# Fitting a minibinder to the helical surface of nucleoside diphosphate kinase

This site on nucleoside diphosphate kinase posed a problem of mixed chemistry. A helix near the target's amino terminus displayed leucine, isoleucine and phenylalanine side chains right beside charged ones, and a neighboring helix was rich in glutamate. A binder had to cover the oily surface without burying charges that lacked partners.

Target sequence: MTLSLLAMIKKIFSEEISVERTLVLVKPDGVQRGLIGEVIARFERRGLRLVAAKFMQVSQSLAEAHYAEHKGKVFYDGLISYITSAPVMAMVWEANNAVAAVRQTVGSTKPAESAPGTIRHDFGLEVGRNLIHASDKPETGEREVALWFKKEELVDWARDIDKWVFEK

Starting 70-residue minibinder: QERRLTNEEAIERVKEILIAEGKAEYAESVAAIMERAIRRSGLDFDGWTDEDIRKYLPEAFEPVFERLRQ

Here is the predicted structure of the unmutated complex.
Amino acid sequence: MTLSLLAMIKKIFSEEISVERTLVLVKPDGVQRGLIGEVIARFERRGLRLVAAKFMQVSQSLAEAHYAEHKGKVFYDGLISYITSAPVMAMVWEANNAVAAVRQTVGSTKPAESAPGTIRHDFGLEVGRNLIHASDKPETGEREVALWFKKEELVDWARDIDKWVFEK
Amino acid sequence: QERRLTNEEAIERVKEILIAEGKAEYAESVAAIMERAIRRSGLDFDGWTDEDIRKYLPEAFEPVFERLRQ
């Protein structure tokens, strides 16, 4: 009986592990260039589900928390200055394997090395103006979602089309 | 000392355990999985004690950790 309860819990957790949330920022350059709608359209056409969005001015403290792993490096002050220099569109996207799917859609960090059909290939030229931040791993995705959004800002909603996007 | 937890308290307790075990990088992923399990699958931790959490949940998350370490 105790092993049956544990087995049920393990099964349920295994079913939820593939569902991922990832943070996407349209950075100041993407906002200034009027690309917010294009970025949203690219993710929606792939079948990802939007669960949060806010247009915001990034505070110093949020920028410092987001880039904390880079504190002390010579480029750190430039990262902070840039992300706080103008508004961003912050979003959370959800799907099975959302982190990899979003990063594939966005393309390589250097636009010149990005595959044709990716956002960065199609709209970017330089690494310092590469339009988008996207979480790099599933655990980073959940950490960044929690950093940028309060729980009540995330929307739990169902799509009737999920069976046409996901096999399970 | 064996007080009964709510679902929210159970999630926070698991996050605390993970941080104490040097697994802080996975705390938010585990919290998200528990929250979805409660909401979407009807799993319920309401009324669990700290002892119940320690008995069942570390082993239940082993497949999660294995996936995330890849």
């Amino acid at each position: 009986m105790t092993l049956s309860l544990l087995a049920m819990i393990k099964k349920i957790f295994s079913e939820e592990i593939s569902v991922e949330r990832t943070l996407v920022l349209v950075k100041p350059d993407g906002v200034q260039r009027g690309l917010i709608g294009e970025v949203i359209a690219r993710f929606e056409r792939r079948g990802l589900r939007l669960v949060a969005a806010k247009f915001m001015q990034v505070s110093q403290s949020l920028a410092e928390a987001h880039y904390a792993e880079h504190k002390g490096k010579v480029f750190y002050d430039g990262l902070i200055s840039y992300i706080t220099s103008a508004p961003v569109m912050a979003m959370v996207w959800e799907a099975n394997n959302a982190v990899a799917a979003v990063r594939q859609t966005v393309g390589s960090t250097k636009p010149a090395e990005s595959a044709p059909g990716t956002i960065r290939h199609d709209f970017g030229l330089e690494v310092g103006r590469n339009l988008i931040h996207a979480s790099d791993k599933p655990e980073t995705g959940e950490r960044e979602v929690a950093l940028w959004f309060k729980k009540e800002e995330l929307v739990d909603w169902a799509r009737d089309i999920d069976k046409w996007v996901f096999e399970k | 000392q064996e007080r009964r937890l709510t679902n929210e308290e159970a999630i926070e307790r698991v996050k605390e355990i993970l941080i104490a075990e040097g697994k802080a990088e996975y705390a938010e992923s585990v919290a998200a999985i528990m929250e979805r399990a409660i909401r979407r699958s009807g799993l319920d931790f309401d009324g669990w004690t700290d002892e119940d959490i320690r008995k069942y949940l570390p082993e239940a998350f082993e497949p999660v950790f294995e996936r995330l370490r890849q």

All structures and outcomes were computed rather than measured, so every effect on binding is a prediction. At each step, a script made one or more replacements in the parent, meaning the best design so far.

## 1. Glutamate 28 to glutamine

Glutamate 28, on binder helix 2, lay against target Glu142, Arg143 and Ala146. With glutamine there, the binder's predicted hold on the target loosened, and the parent was kept. Gln28 still reached target Glu142 and Arg143 but no longer Ala146. Removing a negative charge beside the target arginine may also have cost some attraction.

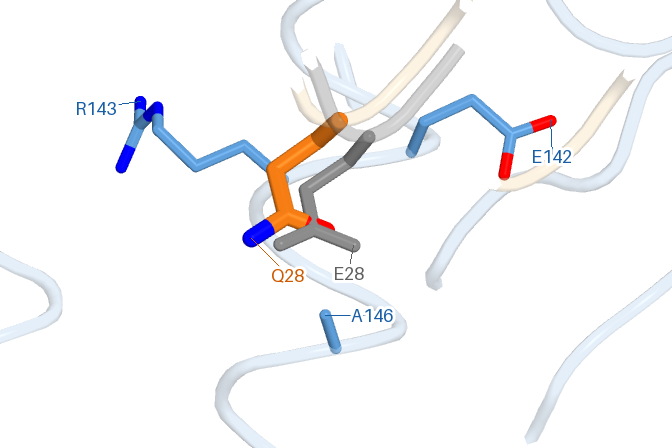
Glutamate 28 to glutamine, with the old side chain gray, the new one orange, and target Glu142, Arg143 and Ala146 blue. Here and below, any dashes link polar atoms that lie close in one sampled model; some don't hold up in repeat predictions, and the text doesn't count them.

## 2. Alanine 60 to aspartate and proline 63 to aspartate

On binder helix 3, Ala60 rested on target Ile9 and Phe13, while Pro63 grazed target Ser14 and Ile17. For the double aspartate variant, predicted affinity fell sharply, and it was dropped. No reliable bound arrangement emerged. Carboxylates were probably costly to bury against this nonpolar surface, though neither replacement could be blamed alone.

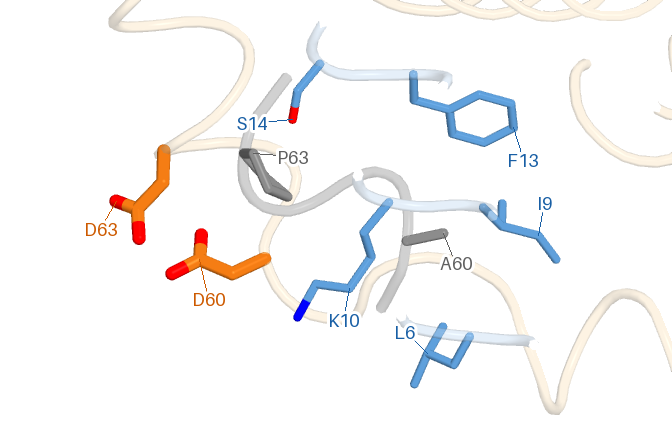
Alanine 60 and proline 63 to aspartate, laid onto the parent's pose beside target Leu6, Ile9, Lys10, Phe13 and Ser14.

## 3. Proline 63 to valine

Binder Pro63, only just in reach of target Ser14 and Ile17, was replaced on its own. The binder with valine was expected to bind more avidly than the parent, and it became the new parent. Val63 settled against target Lys10 and Ser14, although binder Ala37 and Leu57 drew away from target Phe13. Valine plausibly fitted the surface better, and it supplied the backbone amide hydrogen that proline denies a helix.

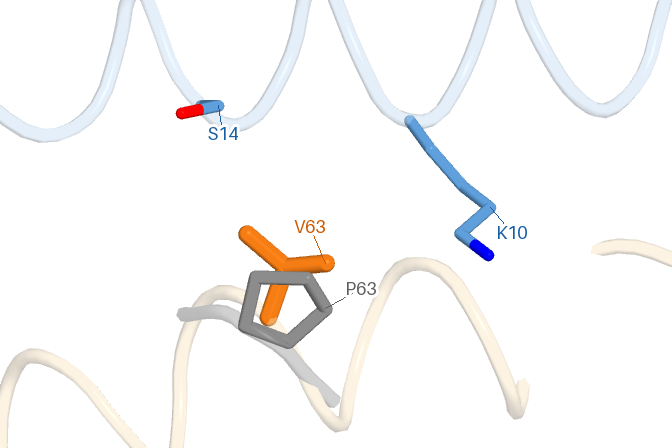
Proline 63 to valine, with target Lys10 and Ser14.

## 4. Aspartate 52 to methionine

Asp52, on binder helix 3, had no lasting contact with the target. The methionine variant was predicted to bind about on par with the parent, which stayed in place. Met52 found no steady partner either, which probably explained the indifference, although binder Arg40 lost a salt bridge to target Glu94.

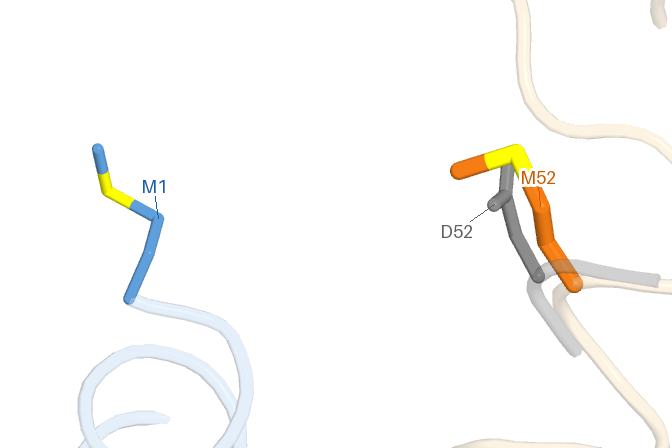
Aspartate 52 to methionine, with target Met1.

## 5. Arginine 36 to isoleucine and valine 63 to phenylalanine

Arg36, on binder helix 2, hydrogen-bonded to the backbone of target Glu16 and Val19 and formed salt bridges with target Glu16 and Glu142. Binder Val63 touched target Lys10 and Ser14. With isoleucine and phenylalanine in their places, the modeled hold loosened greatly, and the pair was discarded. The binder could not be placed with confidence. Isoleucine could not supply arginine's polar bonds, and phenylalanine may have been too bulky, but the effects were not separable.

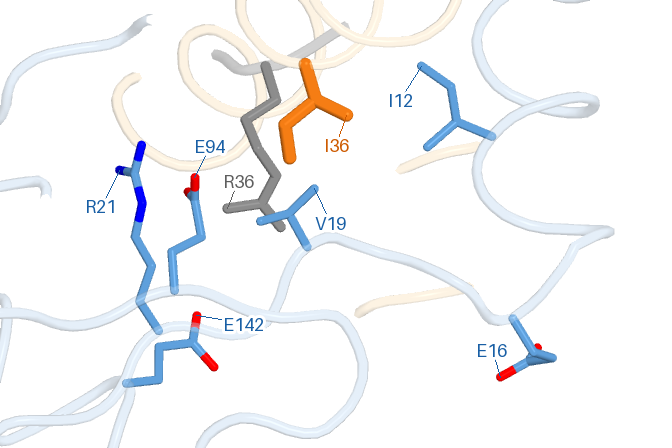
Arginine 36 to isoleucine, with target residues including Glu16, Val19, Arg21 and Glu142.

## 6. Glutamate 59 to leucine

Glu59, on binder helix 3, leaned on target Leu6 and formed a salt bridge with target Lys10. For the leucine variant, computed affinity fell, so glutamate stayed. Leu59 still met target Leu6, and binder Ala37 regained target Phe13, but the salt bridge was gone. Glutamate apparently served both needs here, packing with its carbon stem and pairing with its charged tip.

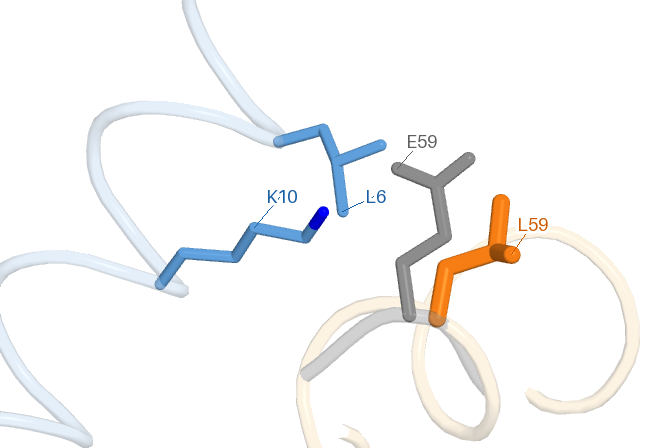
Glutamate 59 to leucine, with target Leu6 and Lys10.

## 7. Arginine 40 to threonine

In this parent, Arg40 on binder helix 2 paired with target Glu94 while lying near the like charge of target Arg49. The binder with threonine was expected to bind less avidly and was set aside. Thr40 hydrogen-bonded to target Glu16, but a short neutral side chain seemed a poor substitute for a long cation among these glutamates.

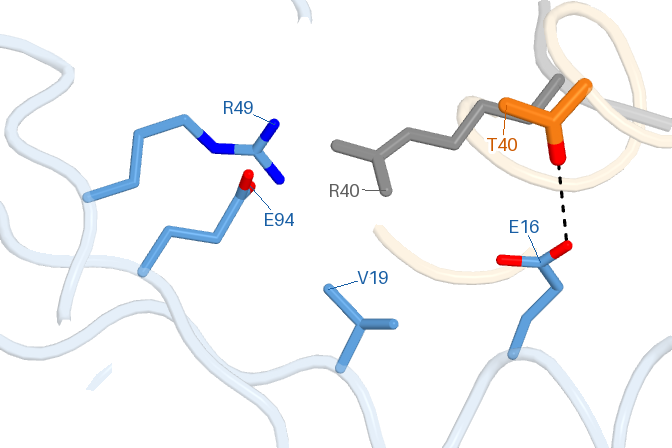
Arginine 40 to threonine, with target Glu16, Val19, Arg49 and Glu94.

## 8. Serine 41 to histidine

Ser41, on binder helix 2, touched target Ile12 and hydrogen-bonded to target Glu16. The histidine variant was predicted to show much stronger binding and became the parent. His41 preserved both interactions and also lay against target Glu16. Elsewhere, binder Ala60 reached target Lys10, and binder Arg36 lost its salt bridge to target Glu142. The ring probably filled space that serine had left open while still satisfying the glutamate.

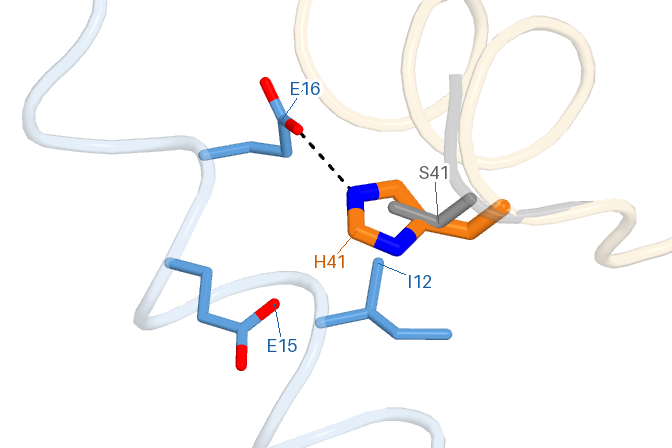
Serine 41 to histidine, with target Ile12, Glu15 and Glu16.

## 9. Phenylalanine 65 to isoleucine

Phe65, on binder helix 3, made no persistent target contact. With isoleucine, the predicted hold loosened, and the parent stood. Ile65 also stayed off the target, yet other contacts shifted: binder Tyr56 and Glu59 left target Leu5 and Leu6, respectively, while binder Ala37 and Val64 met target Phe13. No direct contact explained the result, though altered packing within the binder was possible.

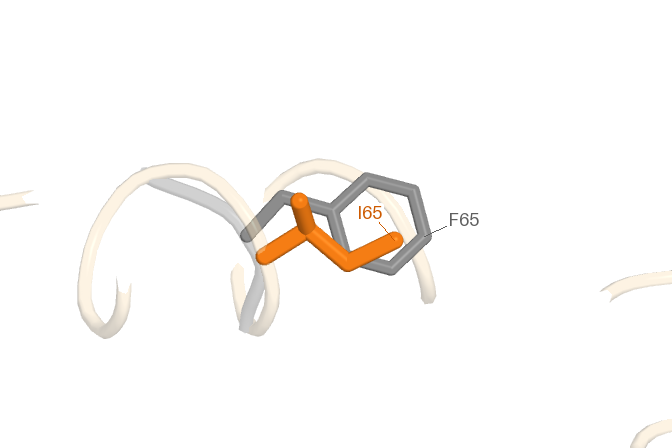
Phenylalanine 65 to isoleucine, with no target residue near enough to draw.

## 10. Serine 29 to lysine and arginine 67 to histidine

Ser29, on binder helix 2, brushed target Pro138, Glu139 and Glu142, and Arg67, on binder helix 3, rested on target Ile17. For the variant with lysine and histidine, predicted affinity fell steeply, and neither was kept. Lys29 paired with target Glu142, and both new residues touched target Ile17, but binder Glu28 came away from target Glu142 and Arg143. The long lysine may have displaced its helix, although the histidine could also have contributed.

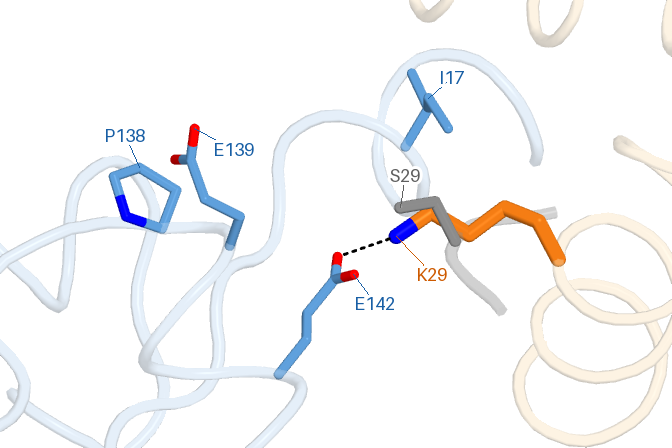
Serine 29 to lysine, with target Ile17, Pro138, Glu139 and Glu142.

## 11. Arginine 36 to asparagine

Binder Arg36 still bonded to the backbone of target Glu16 and Val19 and paired with that glutamate's carboxylate. The binder with asparagine was expected to bind far less avidly and was dropped. Its position on the target was left uncertain. This lone replacement suggested that polarity was insufficient without arginine's reach and charge.

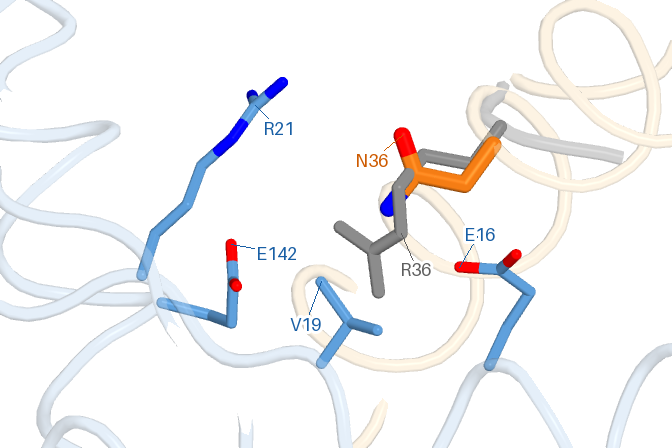
Arginine 36 to asparagine, with target Glu16, Val19, Arg21 and Glu142.

## 12. Arginine 40 to methionine

Binder Arg40 now formed its salt bridge with target Glu16. The methionine variant was predicted to show much weaker binding, so arginine remained. Met40 only skimmed that glutamate, and a new salt bridge from binder Glu35 to target Lys151 did not compensate. Since both short and long neutral residues fell behind, positive charge seemed to be what mattered.

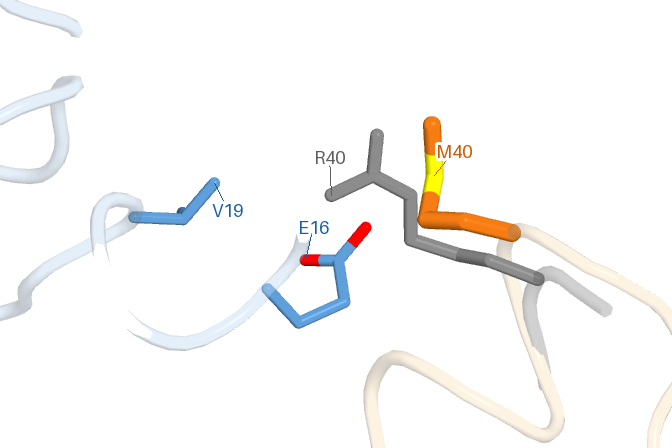
Arginine 40 to methionine, with target Glu16 and Val19.

## 13. Tyrosine 56 to histidine

Tyr56, on binder helix 3, lay against target Leu5. With histidine, the computed hold loosened, and tyrosine was retained. His56 touched target Met1 instead, and binder Ala60 lost target Lys10. The smaller, more polar ring was probably a poorer cover for the leucine.

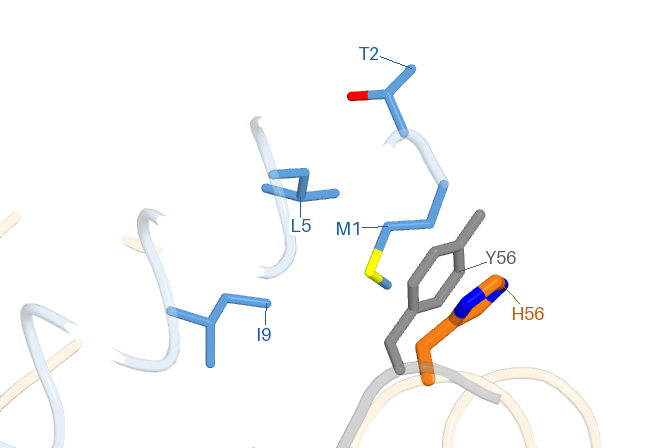
Tyrosine 56 to histidine, with target Met1, Thr2, Leu5 and Ile9.

## 14. Alanine 32 to glycine

Ala32, on binder helix 2, sat against target Glu142. For the glycine variant, predicted affinity fell a long way, leaving the parent unchanged. Gly32 scarcely reached that glutamate. Binder Arg36 now paired with it, but lost its hydrogen bond to the target Glu16 backbone and its packing against target Val19. Losing the methyl group may have both opened a gap and made the helix less stable.

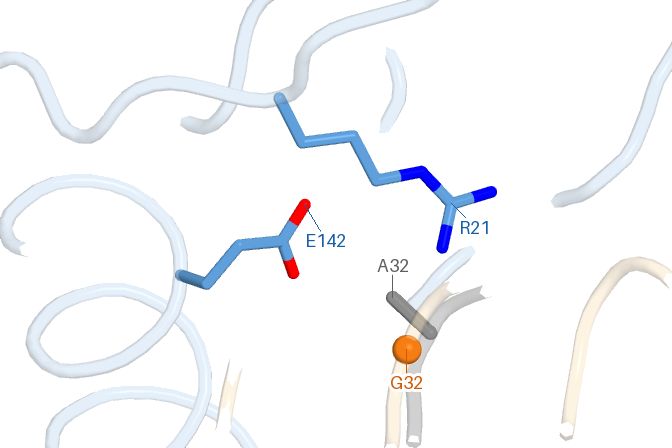
Alanine 32 to glycine, with target Arg21 and Glu142.

## 15. Leucine 68 to isoleucine

Leu68, on binder helix 3, spanned target Ile17 and Pro138. The binder with isoleucine was expected to bind far less avidly and was not carried forward. Ile68 left both nonpolar partners for target Glu139, while binder Arg67 gained a salt bridge to target Glu20. Branching nearer the backbone apparently spoiled the fit, despite similar size and hydrophobicity.

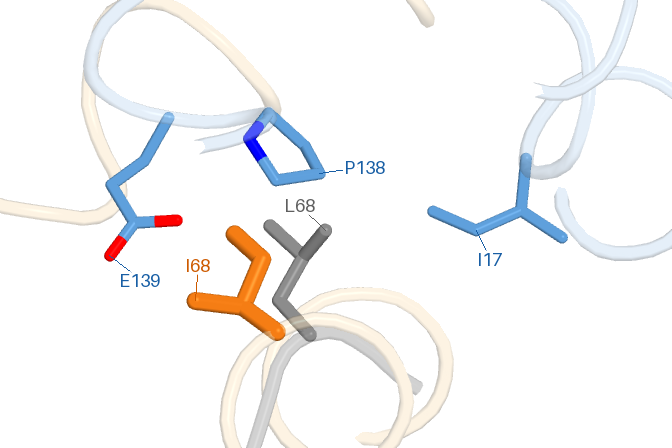
Leucine 68 to isoleucine, with target Ile17, Pro138 and Glu139.

## 16. Glutamate 28 to arginine and leucine 68 to lysine

Binder Glu28 contacted target Glu142, Arg143 and Ala146, and binder Leu68 covered target Ile17 and Pro138. The variant with arginine and lysine was predicted to show much weaker binding and was discarded. No dependable complex resulted. Repulsion from target Arg143 and a charge on the nonpolar patch were both plausible causes.

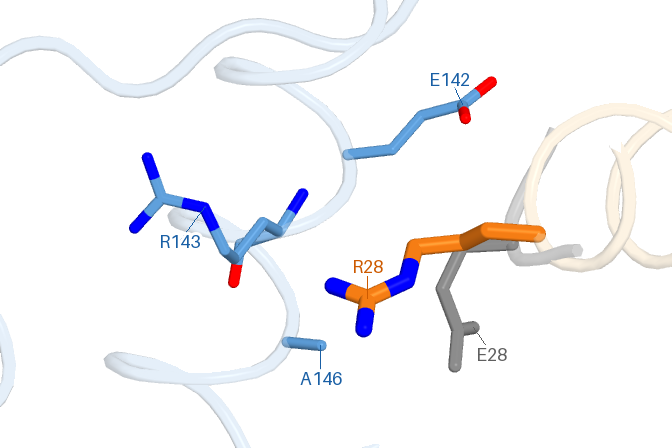
Glutamate 28 to arginine, with target Glu142, Arg143 and Ala146.

## 17. Serine 29 to valine and phenylalanine 61 to alanine

Binder Ser29 lightly touched target Pro138, Glu139 and Glu142, while Phe61, on binder helix 3, grazed target Phe13. With valine and alanine, the predicted hold tightened, and both were kept. Val29 pressed against target Glu139 and Glu142, whereas Ala61 remained marginal. Binder Tyr56 and Ala60 gained target Leu6 and Ile9, respectively, though binder Leu68 lost target Ile17. Closer packing by valine or a resettling of helix 3 could have helped, but neither replacement was tested alone.

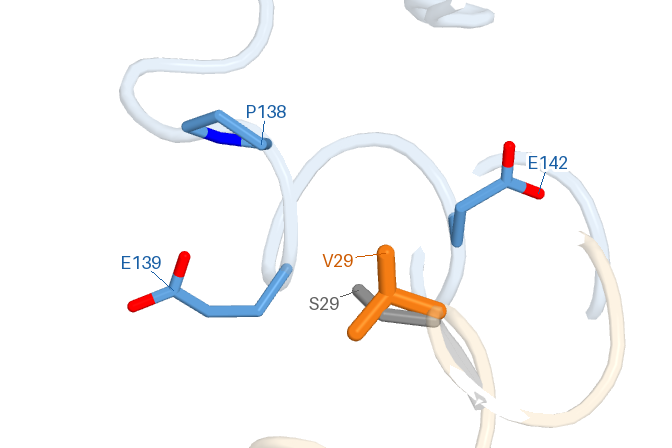
Serine 29 to valine, with target Pro138, Glu139 and Glu142.

## The resulting design and what the target favored

The best design carried proline 63 to valine, serine 41 to histidine, serine 29 to valine and phenylalanine 61 to alanine. It was predicted to bind far better than the start, through a confidently modeled interface.

Final sequence: QERRLTNEEAIERVKEILIAEGKAEYAEVVAAIMERAIRRHGLDFDGWTDEDIRKYLPEAAEVVFERLRQ

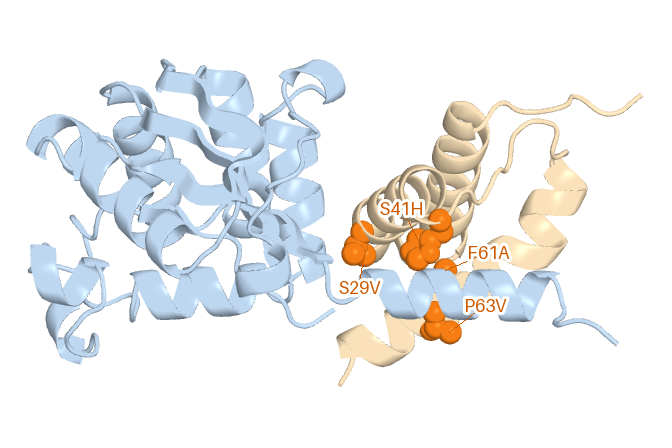
The whole final complex, with the target pale blue, the binder pale orange, and side chains that differ from the start as orange spheres.

The predictions favored a polar cluster around target Glu16: binder Arg36 reaching the target backbone, a positive Arg40, and a His41 ring that both packed and hydrogen-bonded. Along the same target helix, binder Ile33, Met34, Ala60 and Val64 covered target Phe13. Nearby, the preferred binder residues were a large aromatic Tyr56, a compact nonpolar Val63 and an acidic Glu59 facing target Lys10. Against the target helix bearing Pro138 and Glu142, the models favored binder Glu28, Ala32 and Leu68, with Val29 supported only in company with Ala61.

The predictions argued against neutralizing binder positions 28, 36, 40 or 59, placing glycine at 32 or histidine at 56, and using isoleucine at 65 or 68. New charges at binder positions 29, 60, 63 and 68 also looked unfavorable, although that evidence came only from paired replacements.